User: How can a nanobody grip a surface where greasy strand residues lie among lysines, arginines and a few acids? The target is the ribonuclease P protein component from Candidatus Curtissbacteria.

Target sequence: MLPSKSRLKTSFFRSESKKYKKRVWGKNIVLSFEKGSGQLKAGVVVSKKIAALATRRNRIKRMIYESLRGYQDKLNGDLVIIVKEDLADLKKAEVEKILQPLLKKLI

Starting nanobody: QVQLQESGGGLVQPGGSLRLSCAASGSDFETLIMGWYRQAPGKQRELVAAILTESIINYADSVKGRFTISRDNAKNTVYLQMNSLKPEDTAVYYCTADDPLRNKFYWGQGTQVTVSS

Computed backbone of the complex, before any changes:
């Protein structure tokens, strides 16, 4: 998790418009990106409706955070990742294959 | 479809505290970016605070250190604890929900906060 000290003030939250957020919809995952300065800050949401067991939710989150390596210098801002399906039975490489084309749309 | 119901506004003296609550229904609450906006008379609505998780929280500079946003996912409720209130905090406070899955943004009806002697 990125330090909170490097987190930007998000003046683009002043607008009710979605034009300051870029969203990419995949089959399994939605990305919501708010461009800013500095390092990538990311959060992953896996709701209890998607995976009831905490161990499964934590596994999904870990695989997604690991798949973000290499993008820390390519994306500047806040990235929210919403998981739409239980991905805990997938291998890390399979999660990476899901994420990579979506992340590339944000660069 | 998300419905938002605010409560907790009122009249308070400078330096006082209030806690606003907002109950949400109609969506998977955990996936919503919850927030508070405010609008003073004659001014634009401005972001006060937004929260996705306990680790992903944003505040306006004008309220940092005085206000705390939190959420209770079991109760589908977001809170705004407002401390050290100043007259310039007087505004209508609106609960908001940004739903990335539906690409929709929702407003509550607003609750009045008045900080005056």
């Amino acid at each position: 998790m990125l330090p909170s000290k490097s987190r930007l003030k998000t003046s683009f939250f002043r607008s009710e418009s979605k034009k300051y957020k870029k969203r990419v919809w995949g089959k399994n995952i939605v990305l919501s990106f708010e461009k800013g300065s500095g390092q990538l800050k990311a959060g992953v949401v896996v709701s209890k409706k998607i995976a009831a067991l905490a161990t499964r939710r934590n596994r999904i989150k870990r695989m997604i955070y690991e798949s973000l390596r290499g993008y820390q210098d390519k994306l500047n801002g806040d990235l929210v990742i919403i998981v739409k399906e239980d991905l805990a039975d997938l291998k890390k490489a399979e999660v990476e294959k899901i994420l990579q084309p979506l992340l590339k749309k944000l660069i | 479809q998300v419905q938002l119901q605010e409560s907790g506004g009122g009249l308070v003296q400078p330096g006082g505290s209030l806690r606003l609550s907002c109950a949400a229904s109609g969506s998977d609450f955990e996936t919503l970016i919850m927030g508070w906006y405010r609008q003073a008379p004659g001014k634009q609505r401005e972001l006060v605070a937004a929260i996705l998780t306990e680790s992903i929280i944003n505040y306006a500079d004008s309220v940092k250190g005085r206000f705390t946003i939190s959420r209770d996912n079991a109760k589908n409720t977001v809170y705004l604890q407002m401390n050290s209130l100043k007259p310039e905090d007087t505004a209508v406070y609106y609960c908001t929900a940004d739903d990335p899955l539906r690409n929709k943004f929702y407003w509550g009806q607003g609750t009045q906060v008045t900080v005056s002697s």

Reply: It has to cover the nonpolar patch while accommodating the surrounding charges. Initially, binder Leu52 lies against target Val45 and Val80, binder Leu101 meets target Val30, Ile82 and Lys84, and binder Asp98 forms salt bridges with target Lys21 and Arg23. Numbering is sequential along each chain, not an antibody scheme. All structures and outcomes here are computed, with no design made or measured.

User: What happens with binder Leu52 to Lys, Ile57 to Val and Pro100 to Lys?

Reply: This mutant is strongly disfavored by the calculation. No reliable bound arrangement emerges. Leu52 normally covers target valines, and Pro100 rests against target Arg23 and Ile82, so lysines may bring charge into greasy or already positive surroundings. Ile57 has no steady contact, but no mutation is isolated. The start remains the incumbent, the best design so far.

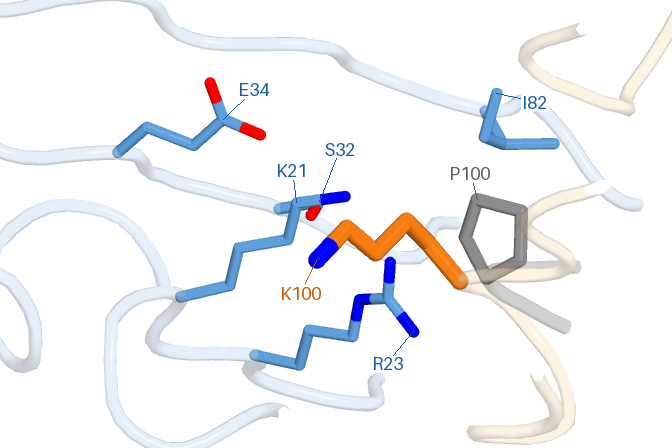
Binder Pro100 to Lys is overlaid on the earlier pose near target Arg23 and Ile82, with the old side chain gray, the new orange and target residues blue. Throughout, dashed lines are the polar contacts of just the one model drawn; a bond that most other predictions lack is treated as absent in the text.

User: What about binder Asn58 to Lys?

Reply: Predicted affinity is higher, and this becomes the incumbent. The CDR2 residue trades contact with target Thr10 for contact with target Leu2 and a salt bridge to Glu34. The binder shifts and its Trp107 leaves target Glu16, but the new charge pair plausibly outweighs that loss.

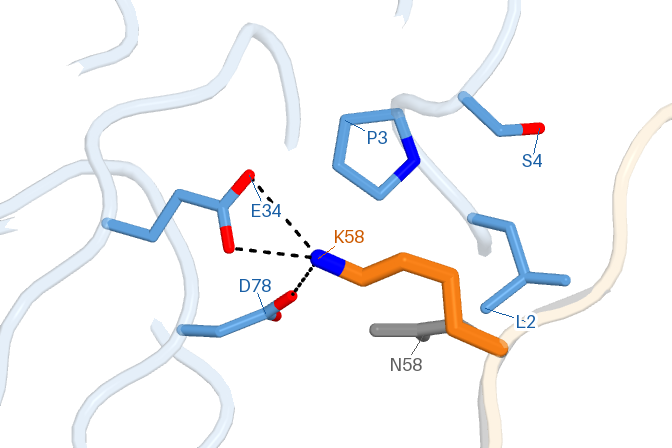
Binder Asn58 to Lys appears near target Leu2, Glu34 and Asp78, with the old binder overlaid on the new pose.

User: And binder Ser55 to Trp?

Reply: The mutation is predicted to be harmless but no help, so the incumbent stays. Serine in this CDR2 position only grazes target Lys41, and tryptophan finds no steady partner as the binder shifts.

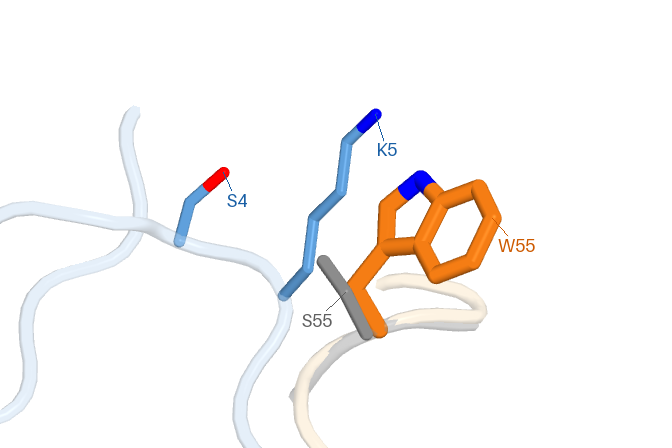
Binder Ser55 to Trp appears near target Ser4 and Lys5, with the old binder overlaid on the new pose.

User: How do binder Asp28 to Glu, Leu101 to Ala and Asn103 to Ser fare together?

Reply: They are predicted to weaken binding greatly and are dropped. In the incumbent, Asp28 hydrogen-bonds to target Ser47, Leu101 covers target Val30 and Ile82, and Asn103 hydrogen-bonds to target Arg23 while touching Trp25. The mutant cannot be placed reliably. Shortening the CDR3 side chains may remove needed contact, though blame cannot be divided.

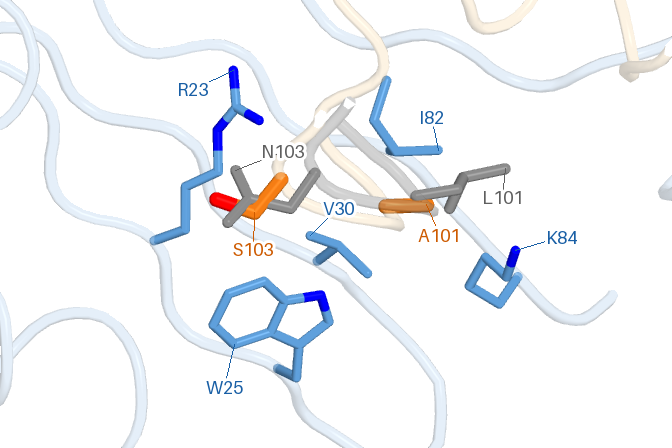
Binder Leu101 to Ala and Asn103 to Ser are shown with target Arg23, Trp25, Val30 and Ile82.

User: What does binder Ile56 to Met do?

Reply: It is predicted to strengthen binding and joins Lys58 in the incumbent. Isoleucine touches target Lys41 and Gly43, whereas methionine reaches target Asp78 and Val80 in a shifted pose. Its longer, flexible chain probably gives CDR2 better access to the nonpolar patch.

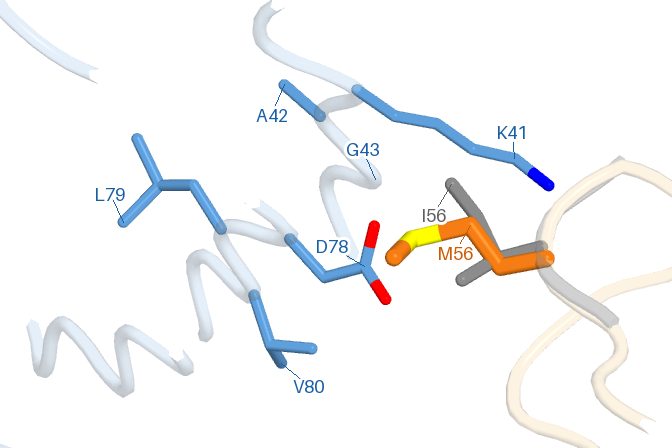
Binder Ile56 to Met is shown with target Lys41, Gly43, Asp78 and Val80.

User: What of binder Asp28 to His, Tyr59 to Ser and Phe105 to His?

Reply: Predicted affinity is lower, so the incumbent stands. His28 loses the hydrogen bond to target Ser47, and His105 only brushes target Arg14, where phenylalanine makes fuller contact. Position 59 has no steady partner either way. Binder Glu30 also loses its bond to the target Lys48 backbone, so a loosened CDR1 may contribute.

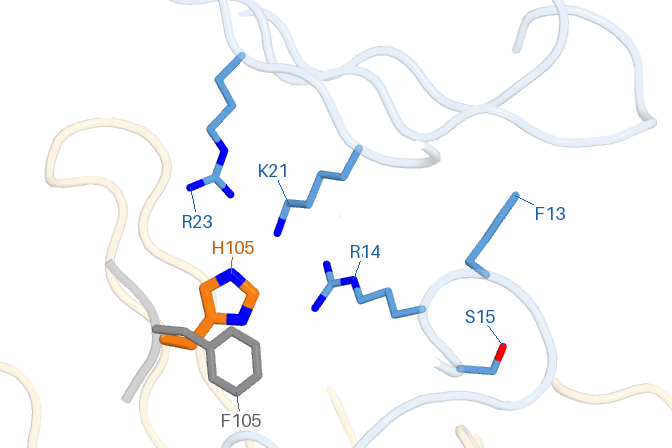
Binder Phe105 to His is shown with target Phe13, Arg14 and Ser15.

User: And binder Asp98 to Trp?

Reply: The calculation strongly disfavors it, and Asp98 stays. Salt bridges to target Lys21 and Arg23 give way to glancing contacts, and the shifted binder loses CDR1 contacts with target Ser47 and Ile82. A bulky neutral ring apparently cannot replace an acid beside these basic residues.

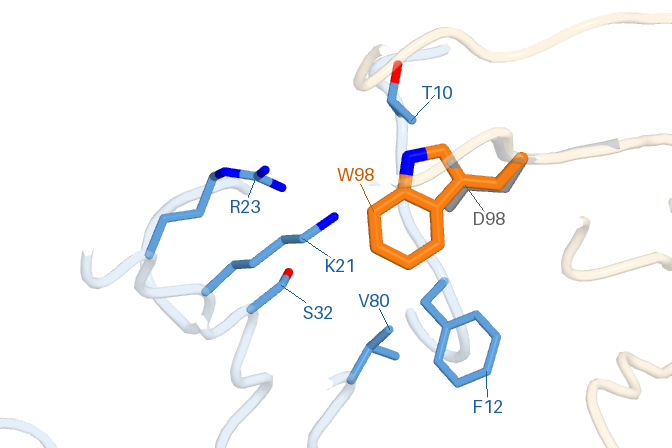
Binder Asp98 to Trp appears near target Phe12, Lys21 and Arg23, with the old binder overlaid on the new pose.

User: What follows from binder Ile33 to Val, Pro100 to Ala and Leu101 to Trp?

Reply: The combination is predicted to be helpful, and all three enter the incumbent. Trp101 gives up leucine's contact with target Ile82 but spreads across target Trp25, Asn28, Ile29, Val30 and Lys84. It also takes over the backbone hydrogen bond to Trp25 from binder position 100. Ala100 still touches target Arg23, and Val33 still touches target Val80. As the pose shifts, binder Ile57 gains a backbone hydrogen bond to target Lys41. The broad aromatic contact is an appealing explanation, but no mutant isolates it.

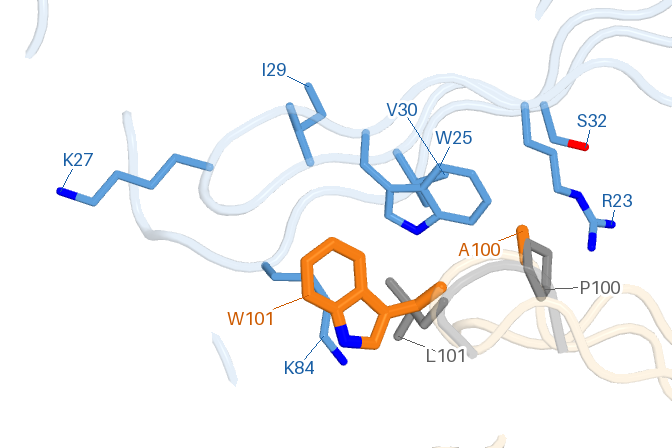
Binder Leu101 to Trp and Pro100 to Ala are shown with target Arg23, Trp25, Val30 and Lys84.

User: How about binder Thr31 to Phe, Ala100 to Trp and Asn103 to Asp?

Reply: Predicted affinity is far lower, and none is kept. Phe31 adds contacts with target Ser47, Ile50 and Lys84, Trp100 reaches target Ser32, Val80 and Ile82, and Asp103 pairs with target Arg23. Yet the binder moves, separating its Asp28 from target Ser47, Val33 from target Val80 and Leu52 from target Gly43. The added bulk may spoil the overall fit.

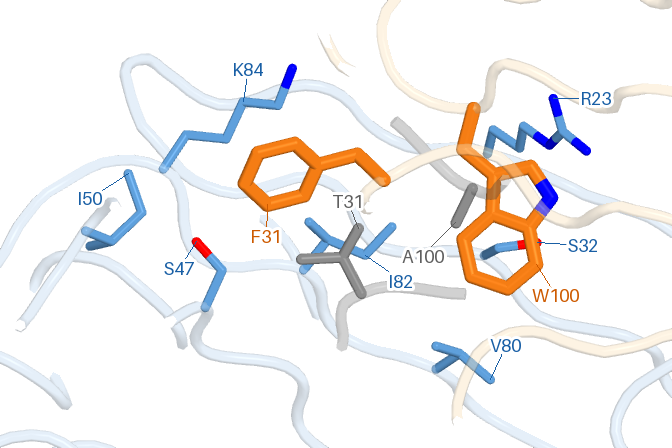
Binder Ala100 to Trp and Thr31 to Phe are shown with target Arg23, Ile50, Val80 and Ile82.

User: And binder Leu52 to Arg, Asp98 to Pro and Ala100 to Arg?

Reply: This set is predicted to be very harmful, leaving the incumbent in place. No dependable complex emerges. Plausibly, Arg52 puts charge against target Val45 and Val80, Pro98 forfeits the salt bridges, and Arg100 repels target Arg23. Their separate costs are unknown.

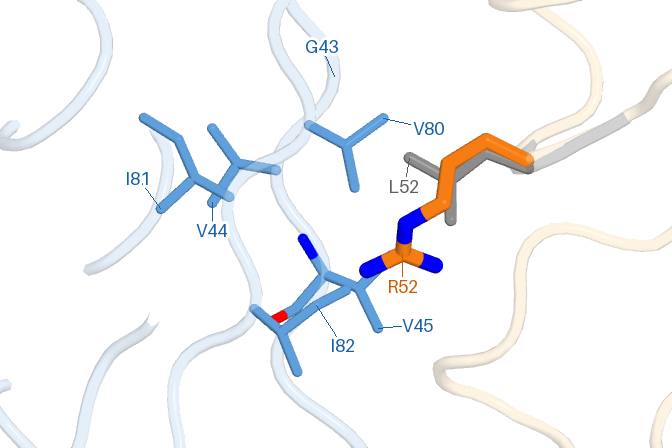
Binder Leu52 to Arg is overlaid on the earlier pose near target Gly43, Val45 and Val80.

User: What happens with binder Lys58 to Tyr?

Reply: It is predicted to weaken binding sharply, so lysine stays. In the incumbent, Lys58 pairs with both target Glu34 and Asp78, whereas tyrosine merely skims target Ser11 and Phe12. Binder Val33, Leu52 and Met56 also lose contacts as the pose changes, suggesting that the positive charge helps position its neighbors.

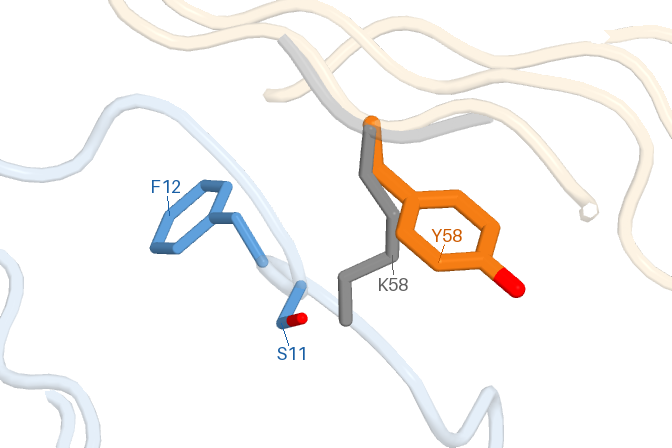
Binder Lys58 to Tyr appears near target Ser11 and Phe12, with the old binder overlaid on the new pose.

User: What about binder Asp98 to Glu?

Reply: Predicted affinity is about the same, and the incumbent keeps aspartate. Glutamate preserves the salt bridges to target Lys21 and Arg23, so charge seems to matter more here than exact length.

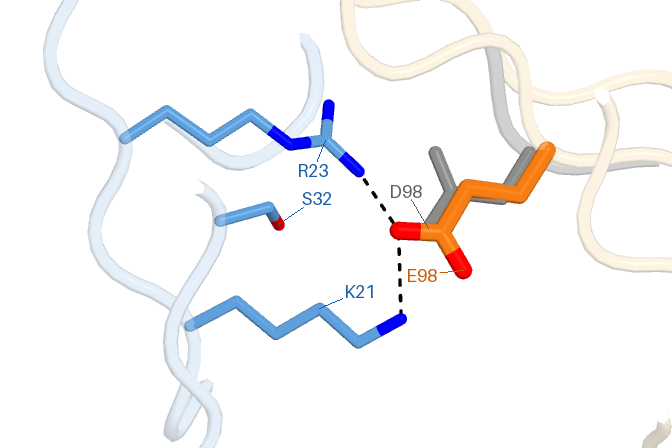
Binder Asp98 to Glu is shown with target Lys21, Arg23 and Ser32.

User: And binder Asp28 to Tyr?

Reply: The mutant is disfavored by the calculation and set aside. Tyrosine lies against target Ser47, Lys49 and Ile50 but lacks aspartate's hydrogen bond to Ser47. Although binder Glu30 picks up that partner, the shift draws binder Trp101 off target Asn28, Ile29 and Val30. Part of the cost may therefore arise in another loop.

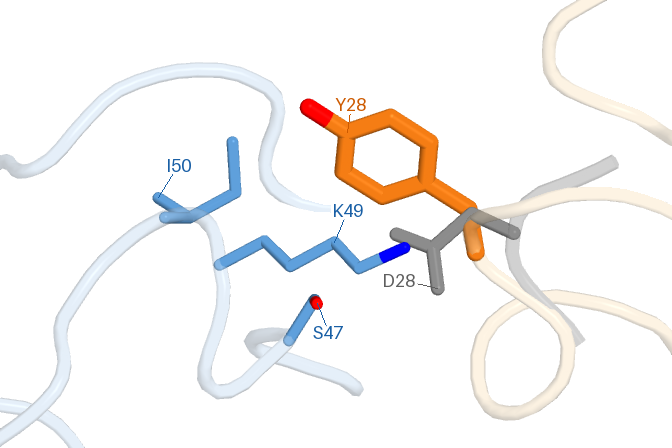
Binder Asp28 to Tyr is shown with target Ser47, Lys49 and Ile50.

User: How do binder Asp28 to Glu, Glu30 to Asp and Lys58 to Tyr fare?

Reply: They are predicted to be very harmful, and the incumbent holds. Glu28 leaves target Ser47 to pair with target Lys84, while Asp30 retains the bond to the target Lys48 backbone. Tyr58 abandons the target acids for Lys9 and Phe13. Since that mutation is strongly disfavored alone, it could account for much of the loss.

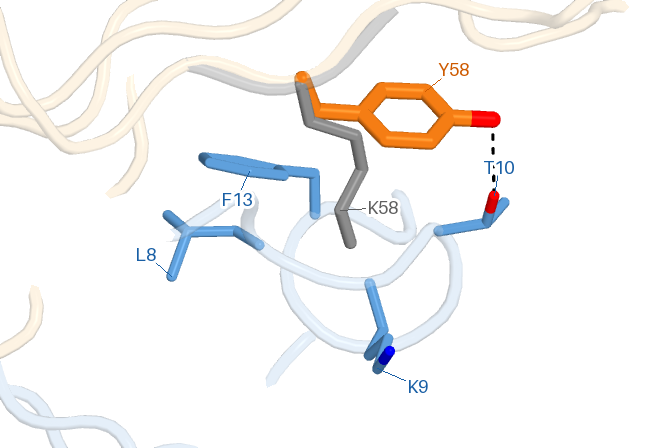
Binder Lys58 to Tyr appears near target Lys9 and Phe13, with the old binder overlaid on the new pose.

User: What does binder Ala100 to Glu do?

Reply: It lowers predicted affinity, so alanine stays. Where alanine simply touches target Arg23, glutamate forms salt bridges with target Lys21 and Arg23 and hydrogen-bonds to Ser32 in a shifted pose. These contacts do not explain the result. Stripping water from another acid near binder Asp98 might cost more than it returns.

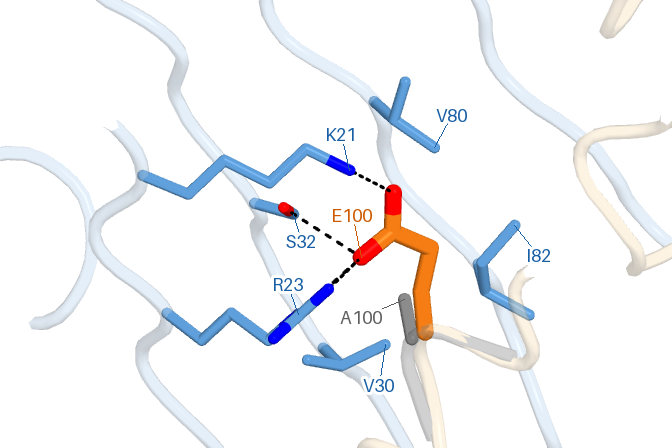
Binder Ala100 to Glu is shown with target Lys21, Arg23 and Ser32.

User: What about binder Ser55 to Tyr?

Reply: The calculation shows no clear preference, and the incumbent is unchanged. Either side chain only grazes target Lys41. Binder Ile57 loses its backbone bond to that lysine without an evident penalty.

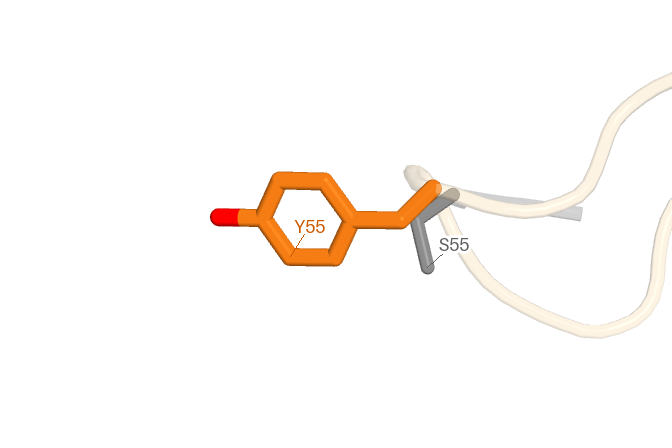
Binder Ser55 to Tyr is shown with no target residue close enough to draw.

User: And binder Ser55 to Ala?

Reply: It is predicted to be harmless, with no gain, so serine stays. Alanine makes the same marginal contact with target Lys41, suggesting that the hydroxyl contributes little.

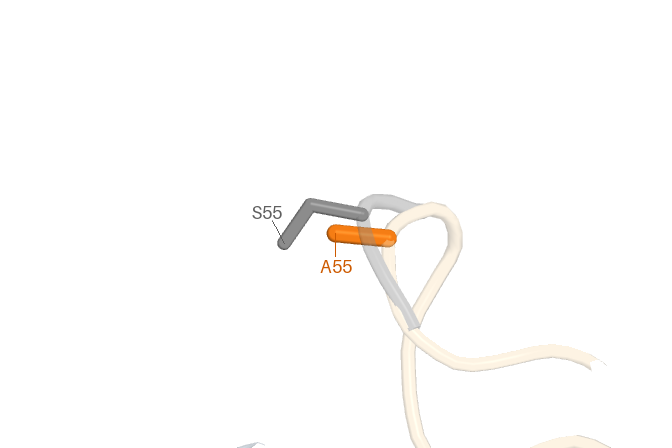
Binder Ser55 to Ala is shown with no target residue near enough to include.

User: Which design comes out best overall?

Reply: It carries Ile33 to Val, Ile56 to Met, Asn58 to Lys, Pro100 to Ala and Leu101 to Trp. The calculation favors it far above the start and models its interface with confidence.

Final nanobody: QVQLQESGGGLVQPGGSLRLSCAASGSDFETLVMGWYRQAPGKQRELVAAILTESMIKYADSVKGRFTISRDNAKNTVYLQMNSLKPEDTAVYYCTADDAWRNKFYWGQGTQVTVSS

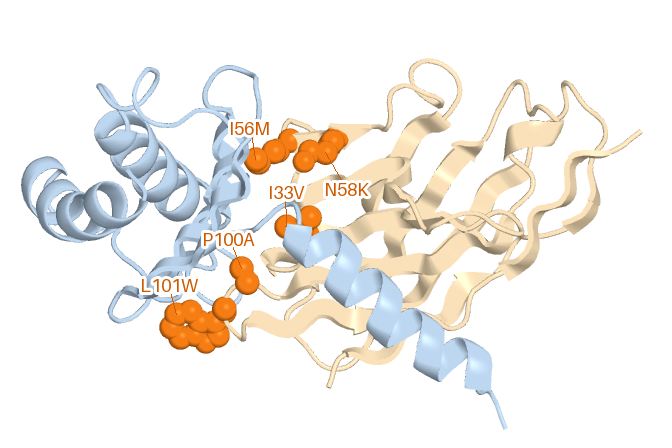
The whole final complex shows the target in pale blue and the binder in pale orange, with side chains that differ from the start as orange spheres.

User: What does this target want from a binder?

Reply: The predictions favor a nonpolar center flanked by matched charges. Single mutations support lysine at binder 58 for target Glu34 and Asp78, either acid at binder 98 for target Lys21 and Arg23, methionine at binder 56 reaching target Val80, and aspartate at binder 28 bonding to target Ser47.

Combined mutations suggest, less firmly, keeping binder Leu52 over the target valines and pairing a small residue at binder 100 with Trp101, which lies against target Trp25 and Val30. Binder position 55 tolerates each replacement tried but gains nothing.

The predictions disfavor aromatic replacements at binder 28, 58 and 98, an extra acid at 100, and combinations that put positive charge at 52 and 100 or large rings at 31 and 100. Added contacts appear to help only when the rest of the interface can keep its fit.